Nanobody variants against an unannotated Actinomycetes protein

Target, an unannotated protein from an Actinomycetes bacterium, or possibly one domain of it: MEPLRWALMEASSLNIHQVSFTSSLANTAIDAAERELHVRYGPFAELPGLEASTFEPPTGVFLVATNSLGVVGGVGVRGITPHIGEVKRLWVHDEARRQGVASSLMSAVEEASCDLGFSMLVLETGPLQPEAVSLYHSLGFDQVDELPVSVSTHHEAIRFTKQIRA

Starting nanobody: QVQLQESGGGLVQAGGSLRLSCAAAGRTFDIALMGWFRQAPGKEREFVGTMRLSNGNTYYADSVKGRFIISRDNAKNTVYLQMNSLKPEDTAVYYCAAMEISNFAKNEYNYWGQGTQVTVSS

Predicted structure:
Amino acid sequence: MEPLRWALMEASSLNIHQVSFTSSLANTAIDAAERELHVRYGPFAELPGLEASTFEPPTGVFLVATNSLGVVGGVGVRGITPHIGEVKRLWVHDEARRQGVASSLMSAVEEASCDLGFSMLVLETGPLQPEAVSLYHSLGFDQVDELPVSVSTHHEAIRFTKQIRA
Amino acid sequence: QVQLQESGGGLVQAGGSLRLSCAAAGRTFDIALMGWFRQAPGKEREFVGTMRLSNGNTYYADSVKGRFIISRDNAKNTVYLQMNSLKPEDTAVYYCAAMEISNFAKNEYNYWGQGTQVTVSS
């Protein structure tokens, strides 16, 4: 009871900042995101490989959200073309959910993506992540049948795009 | 094929300034990024900063933000690195690098200059 109440109280002091993809803060967020995917799709689910160098400026970025309790979320973007970035590994700690952390991370990565020179964001999520689907709709992403670039081999992926610069 | 030639290196006292130039020749139409790396003796090459040629947006390593400014002259196919408030830690060989659009997804610079020495004395 008290650890949950403490985490909820501390989420209001959120700090979102860029980190190296190989930093301990990023590893915490990435490991948590991948564990959640394995819980949903099975421990042997084939996850897309992540190349650390592609999540570093100038062609990508990785962001973490922290509060006094530690890392409570993360998200990355990598360039597929000079104009299209792919969002990967959005994660929010269970105890920090419903406090706008995911929306804040997505707003921050959108701003960073504009600064990197992207005009469109793309992403894929799975059928076992209905809360992610709802989130992306609420953030103004459009669900599409096919992405304008080839990023995945999964036929069951639910695909989204968002124009981030007019 | 793209050829890159750096110039402007030299010896400068701490707190001073230098401007490096990188002239690009050849097939430059497909270049997405032109930027700068540096390598101090015995250390790995590190990113300094880069410019996206389509819109002129620039990106810098934290160690140089606020001190280094990348600019360009499109008529001369030249990118510049203005280095201000130089510190002894900035001593390195500076390399100009270019990335083709086809290399963007791999984040790999595929053209490199020969390098120019910058030495910052205390």

Residues are numbered sequentially along each chain, without an antibody numbering scheme. The site on the target brings together the stretch from Ser53 to Val61, a strand and loop from Gly79 to His83, and a helix end and loop from Cys114 to Phe118. It offers proline rings and other nonpolar surfaces for packing, along with backbone groups for hydrogen bonding.

In the starting binder, Leu33 of CDR1 and Thr50 and Tyr59 of CDR2 gather around target Pro58. Binder Arg52 hydrogen bonds to the target backbone at Pro82 and Leu116, and binder Tyr59 does so at Asp115 and Leu116. From CDR3, Ile101, Phe104 and Ala105 cover target Gly79 to Pro82, while Asn107 reaches target Ser53 and Thr59.

All structures and effects on binding described here are computed predictions, not laboratory measurements. Each variant is made from and compared with the reference, the best design so far, which at first is the starting nanobody.

The changes p.Leu33Val in CDR1 and p.Phe104Met in CDR3 together give a poorer predicted binder. In the reference, Leu33 rests against target Pro58, and the Phe104 ring lies among target Thr59, Gly79, Thr81, Pro82 and Phe118. The variant cannot be placed reliably on the target, so its contacts are unknown. Valine has less reach than leucine and methionine lacks a rigid, flat face, so either change could loosen the packing. Neither is kept.

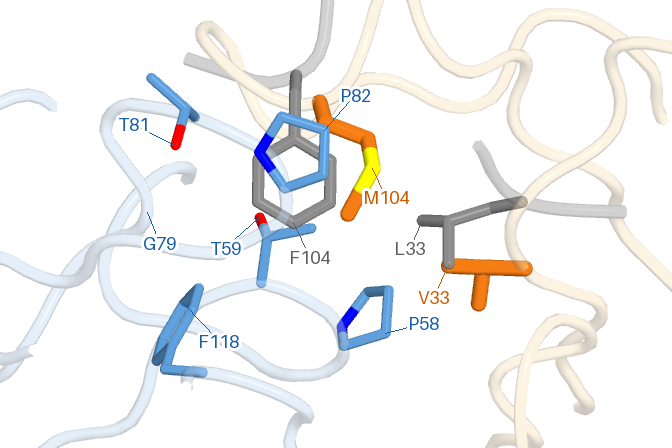
The changes p.Leu33Val and p.Phe104Met, with old side chains in gray, new ones in orange, and target Pro58, Thr59, Gly79, Thr81, Pro82 and Phe118 in blue. The close-ups each come from a single predicted structure, whose polar contacts are dashed; the discussion ignores those that don't recur across predictions.

With p.Arg52His in CDR2, the nanobody is a far better predicted binder and becomes the reference. Arginine bonds to the backbone of target Pro82 and Leu116 and leans on Gly117, whereas histidine simply lies against Pro82. Elsewhere, binder Asn107 gains hydrogen bonds to the backbone of target Glu56 and Pro57, and binder Tyr109 meets target Pro58 as binder Tyr59 leaves it. The compact ring may let the binder settle so that CDR3 engages more fully, repaying the bonds lost at position 52.

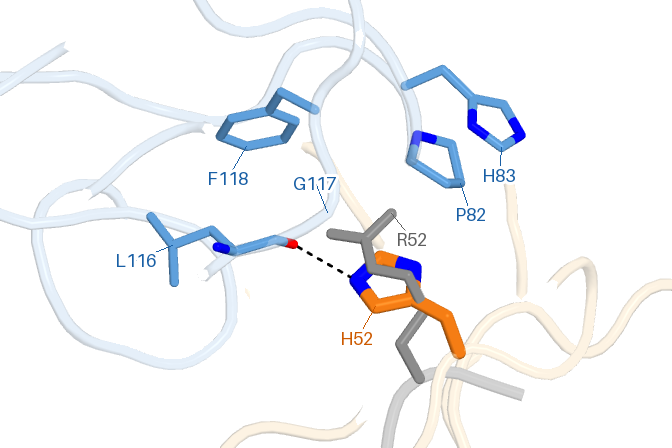
The change p.Arg52His beside target Pro82, His83, Leu116, Gly117 and Phe118.

Adding a hydroxyl to a CDR3 ring, p.Phe104Tyr, makes a poorer predicted binder, and Phe104 stays. Both rings touch target Thr59, Gly79, Thr81, Pro82 and Phe118, so the contacts alone do not explain the loss. One possibility is that the hydroxyl is crowded, or is shielded from water without gaining a hydrogen bond in return.

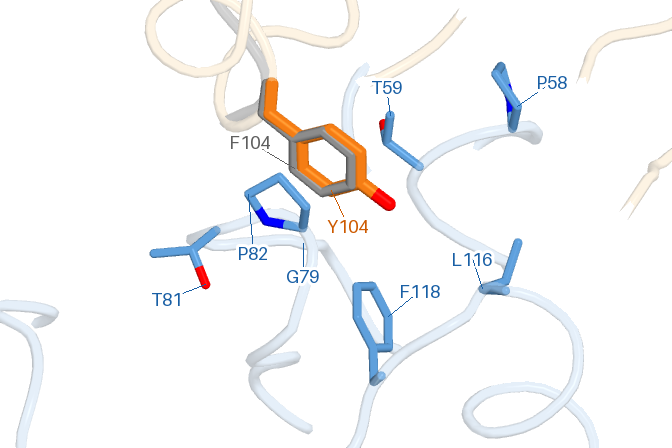
The change p.Phe104Tyr among target Thr59, Gly79, Thr81, Pro82, Leu116 and Phe118.

The p.Phe104Glu variant is a far poorer predicted binder and is dropped. The ring that spans target Thr59, Pro82 and Phe118 gives way to a flexible acid, and no dependable binding arrangement emerges. A carboxylate is costly to remove from water, which probably makes it a bad match for a patch that accommodates a nonpolar ring.

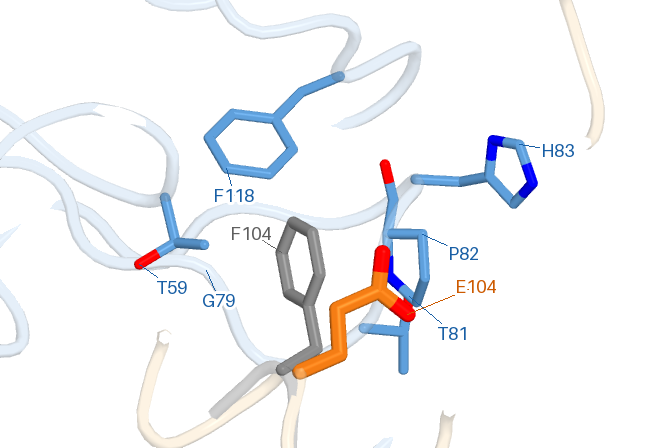
The p.Phe104Glu variant overlaid on the reference pose, with target Thr59, Gly79, Thr81, Pro82, His83 and Phe118.

At the neighboring CDR3 position, p.Ala105Tyr leaves predicted binding about the same, so the reference keeps alanine. Both the methyl group and the much larger phenol contact target Ile80. There seems to be room for bulk here, but the added atoms find no new partner.

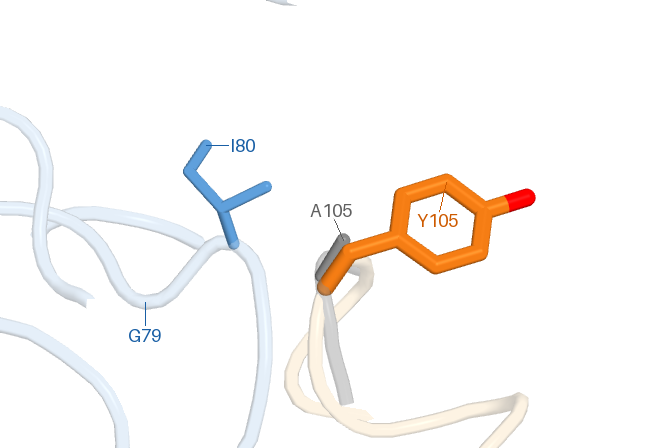
The change p.Ala105Tyr next to target Gly79 and Ile80.

Pairing p.Thr58Ile with p.Tyr59Leu in CDR2 yields a better predicted binder, and both changes are carried forward. Binder Thr58 only grazes target Asp115, and isoleucine has no consistent contact. At position 59, tyrosine lies against target Pro57, Asp115 and Leu116, while leucine sits on Pro58, a reasonable nonpolar partner for an aliphatic side chain. Binder Asn57 also gains a hydrogen bond to the backbone of target Asp115. CDR2 may fit the helix end more comfortably, but this variant cannot show which change is responsible.

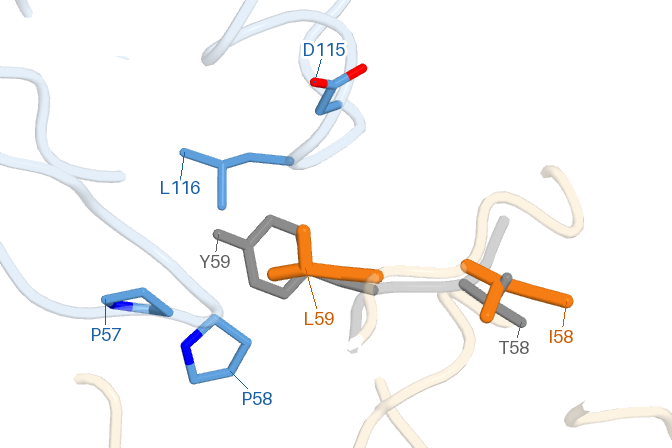
The changes p.Thr58Ile and p.Tyr59Leu with target Pro57, Pro58, Asp115 and Leu116.

Removing a hydroxyl in CDR3, p.Tyr109Phe, produces a much poorer predicted binder, and the reference stands. The ring still meets target Pro58, but the nanobody shifts on the target and its Asn57 loses the bond to the backbone of target Asp115. The cost may come from that repositioning, although the local contacts do not show why so small a change causes it.

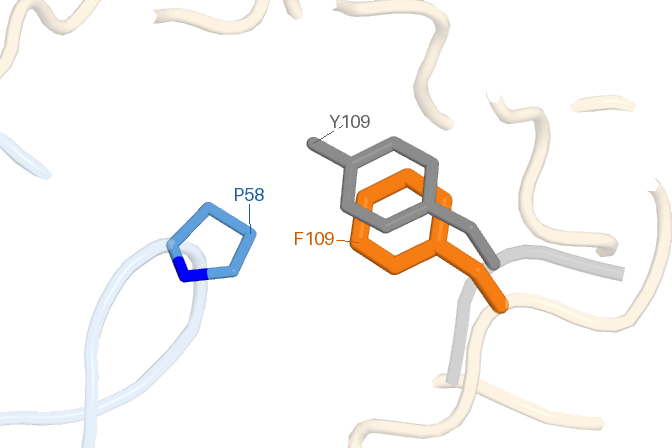
The change p.Tyr109Phe beside target Pro58.

When p.Phe104Tyr is made in the reference that carries Ile58 and Leu59, it again gives a poorer predicted binder and is set aside. Tyrosine keeps the target partners of phenylalanine, including Thr59, Pro82 and Phe118. The same result with a different CDR2 suggests that the difficulty lies in the immediate surroundings of the hydroxyl.

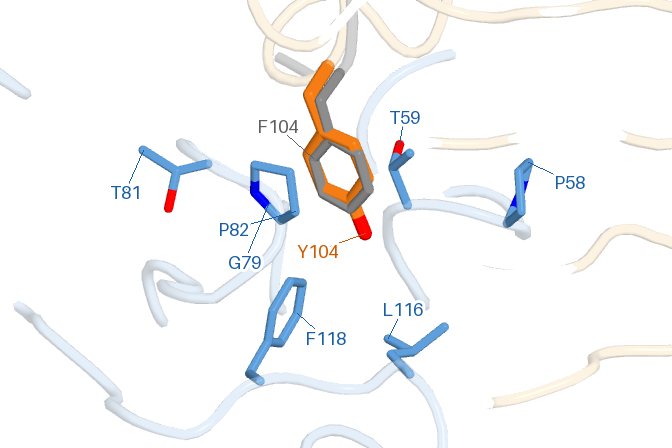
The change p.Phe104Tyr with target Pro58, Thr59, Gly79, Thr81, Pro82, Leu116 and Phe118.

The change p.Phe104Arg results in a far poorer predicted binder and is not kept. No trustworthy model of the complex shows what replaces the packing of the ring between target Thr59 and Phe118. Since glutamate also fares badly, the likely problem is putting a charge of either sign where a nonpolar ring fits.

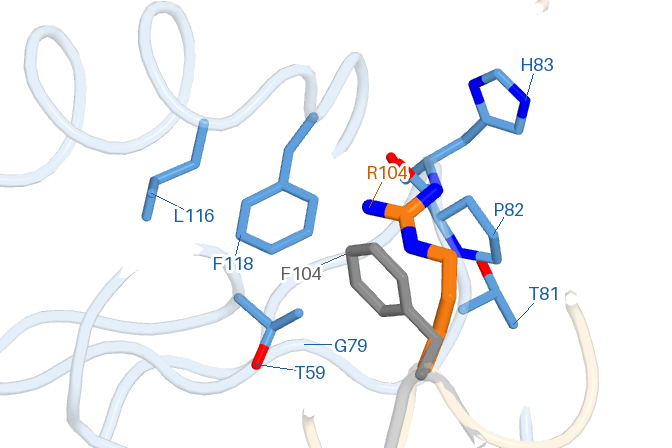
The p.Phe104Arg variant overlaid on the reference pose, near target Thr59, Thr81, Pro82, His83 and Phe118.

Restoring the starting residue in CDR2 with p.His52Arg makes a much poorer predicted binder, so His52 remains. In this reference, histidine both rests on target Pro82 and hydrogen bonds to its backbone. Arginine does the same, and also bonds to the backbone of target Leu116 and touches Gly117. The extra contacts evidently do not decide the outcome. A long, flexible, charged side chain may cost more to hold in this space than its interactions return.

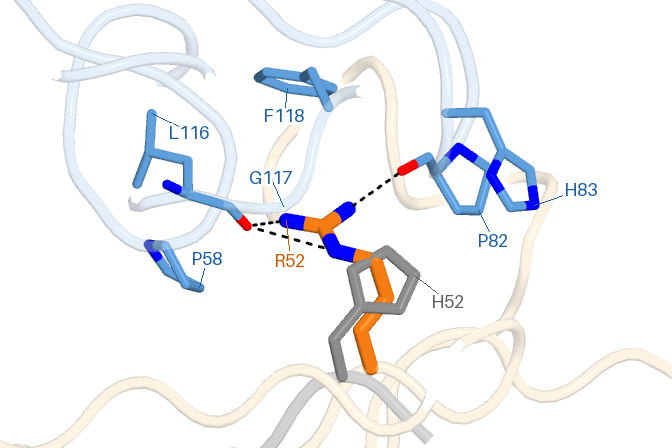
The change p.His52Arg among target Pro58, Pro82, His83, Leu116, Gly117 and Phe118.

A variant carrying p.Leu59Ile in CDR2 and p.Phe104Leu in CDR3 is a far poorer predicted binder, and both changes are discarded. The reference has Leu59 on target Pro58 and Phe104 against the patch around target Pro82, while the placement of the variant is uncertain. Isoleucine branches closer to the backbone, and leucine is smaller than phenylalanine and not flat. The effects cannot be separated, but keeping both positions hydrophobic is apparently not enough.

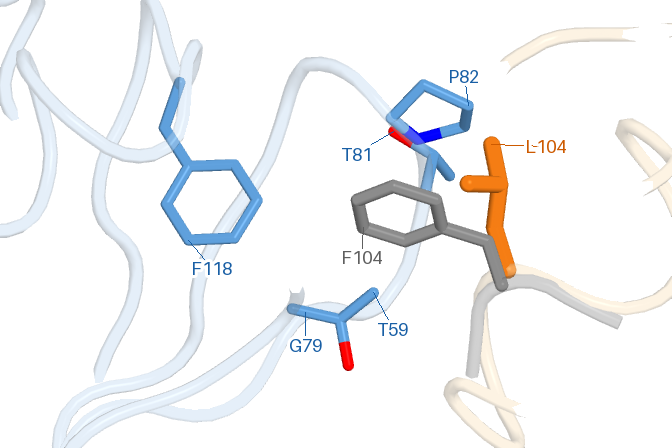
The change p.Phe104Leu, with the variant overlaid on the reference pose beside target Thr59, Gly79, Thr81, Pro82 and Phe118.

With p.Ser54Glu in CDR2, the design is a comparable predicted binder, and serine is retained. Serine hydrogen bonds to target His83; glutamate does too, and adds some packing against it. The added contact may be offset by the cost of ordering a longer, charged side chain.

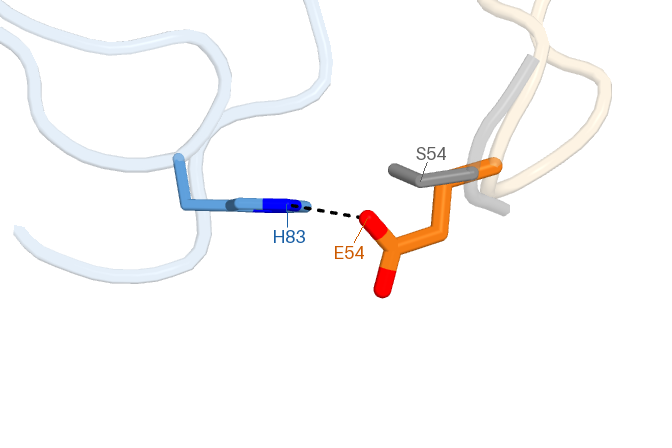
The change p.Ser54Glu next to target His83.

In CDR1, p.Ala32Gly gives a far poorer predicted binder, so alanine stays. Its methyl group touches target Pro82, whereas glycine makes no lasting contact. The loss spreads: binder Ser54 no longer bonds to target His83, and binder Phe104 parts from target Gly79 and Phe118. The methyl may act as a small wedge that seats the other loops, or glycine may make CDR1 too flexible.

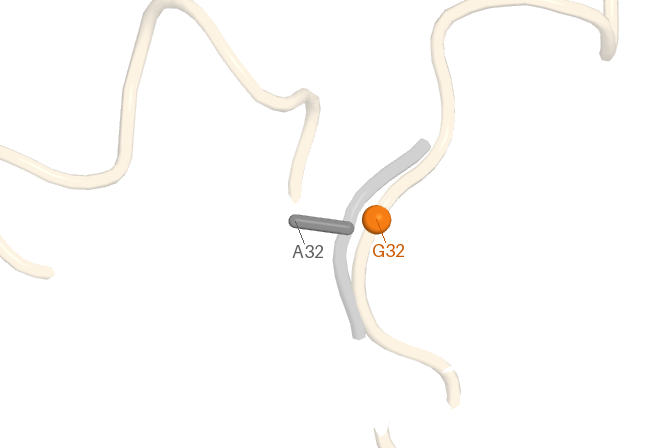
The change p.Ala32Gly, with the reference binder overlaid on the new pose and no target residue near enough to draw.

Making p.Asn107Trp in CDR3 leads to a much poorer predicted binder, and the change is dropped. Asn107 hydrogen bonds to the backbone of target Ser53, Glu56 and Pro57, and both bonds to and lies against target Thr59. With tryptophan, the nanobody finds no convincing position. A small amide can donate and accept hydrogen bonds at close quarters, a role that a bulky indole with only a donor is unlikely to fill.

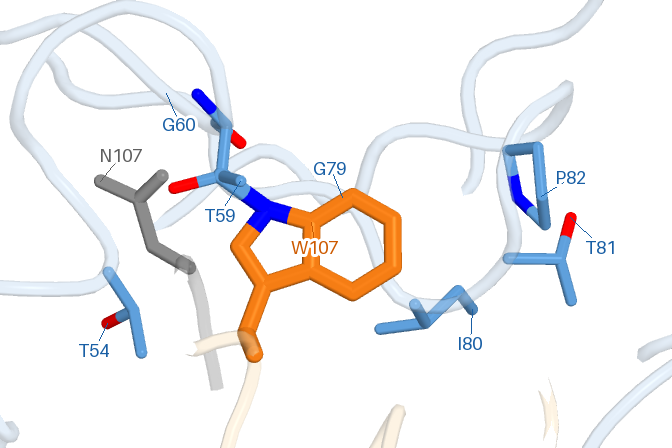
The change p.Asn107Trp with target Thr54, Thr59, Gly60 and Gly79 to Pro82.

The CDR3 change p.Tyr109Ile makes a better predicted binder, which becomes the reference. Tyrosine presses on target Pro58, while isoleucine only brushes it. Binder Phe47, in the framework, and Leu59 now reach target Pro57, and Leu59 also meets target Asp115. In exchange, binder Ser54 and Asn57 lose their hydrogen bonds to target His83 and Asp115, respectively. The smaller side chain may allow closer packing elsewhere. Losing the hydroxyl cannot be the whole explanation, given the result with phenylalanine.

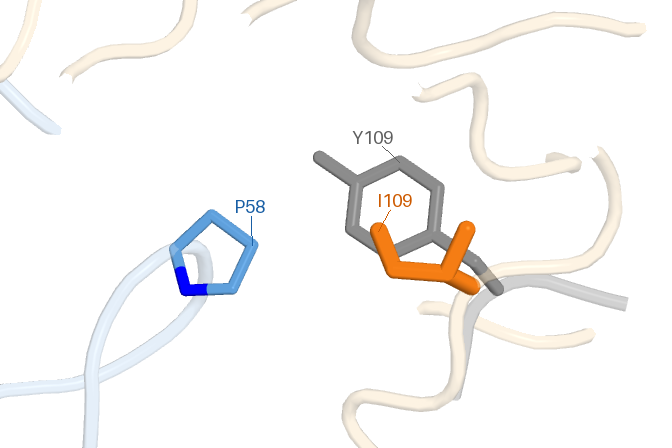
The change p.Tyr109Ile beside target Pro58.

Shortening a CDR3 side chain with p.Ile101Val gives a roughly equivalent predicted binder, and Ile101 is kept. Both residues contact target Pro82, so the extra carbon of isoleucine appears to add little.

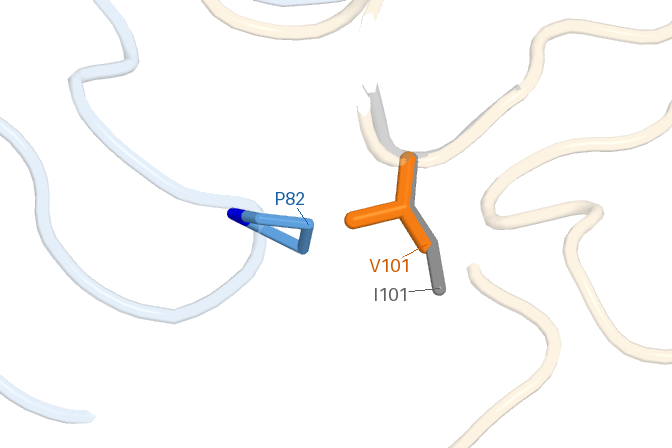
The change p.Ile101Val next to target Pro82.

The CDR2 reversion p.Ile58Thr is a far poorer predicted binder and is not adopted. Isoleucine has only a glancing contact with target Asp115 and threonine has no stable one, yet the nanobody moves on the target. This isolates position 58 and shows that isoleucine matters in the current reference, though direct contacts do not explain why. It may help shape CDR2 so that its neighbors meet the target.

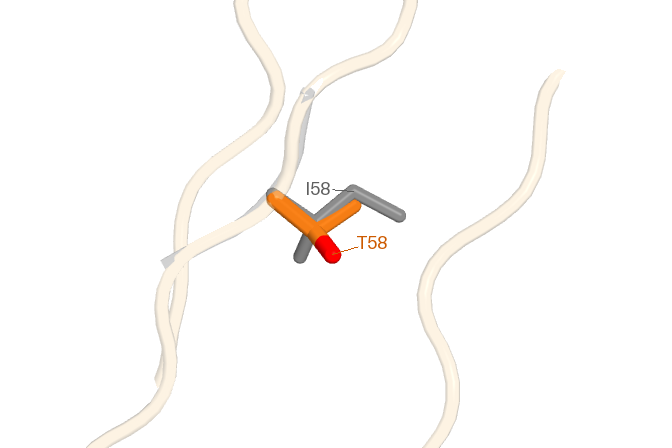
The change p.Ile58Thr, with the reference binder overlaid on the new pose and no target residue within drawing distance.

With p.His52Ser in CDR2, the nanobody is a much poorer predicted binder, and histidine stays. His52 bonds to the backbone of target Pro82 and fits against Pro82 and Gly117, while the serine variant has no well-defined bound position. Serine is probably too short to bridge these loops. Taken with the arginine results, this points to a preference for intermediate size or a ring shape.

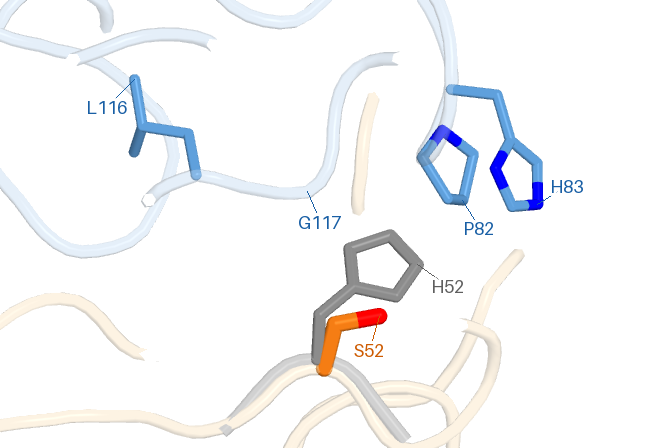
The p.His52Ser variant overlaid on the reference pose, with target Pro82, His83, Leu116 and Gly117.

The best design overall carries p.Arg52His, p.Thr58Ile, p.Tyr59Leu and p.Tyr109Ile. It is a far better predicted binder than the starting nanobody, and its interface is modelled with confidence.

Final nanobody: QVQLQESGGGLVQAGGSLRLSCAAAGRTFDIALMGWFRQAPGKEREFVGTMHLSNGNILYADSVKGRFIISRDNAKNTVYLQMNSLKPEDTAVYYCAAMEISNFAKNEINYWGQGTQVTVSS

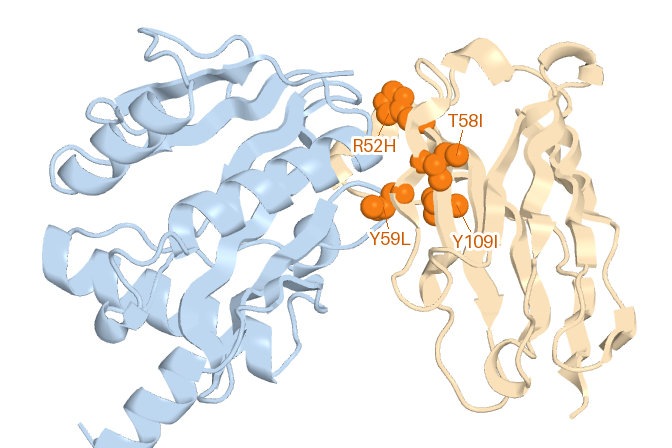
The whole final complex, with the target in pale blue, the binder in pale orange and the side chains that differ from the start as orange spheres.

Against this target, the predictions favor close packing around its Pro57, Pro58 and Pro82, combined with compact polar side chains that bond to its backbone. Binder position 104 is best served by phenylalanine, lying between target Thr59, Pro82 and Phe118. Position 107 favors asparagine, which bonds along target Ser53 to Thr59, while histidine at 52 and the alanine methyl at 32 both suit target Pro82. In the final model, binder Leu33, Phe47, Thr50 and Leu59 cover target Pro57 and Pro58, and binder Asn55 and Asn57 bond to the backbone of target Gly117 and Cys114, though none of these binder residues is changed on its own.

The predictions also favor isoleucine at binder positions 58 and 109, despite little direct contact, and they tolerate Glu54, Val101 and Tyr105 without gain. In the binder, they argue against a charge or hydroxyl at 104, tryptophan at 107, arginine or serine at 52, glycine at 32, threonine at 58 and phenylalanine at 109. Added contacts at one residue do not reliably improve predicted binding, so each change is best judged by how the whole nanobody sits afterward.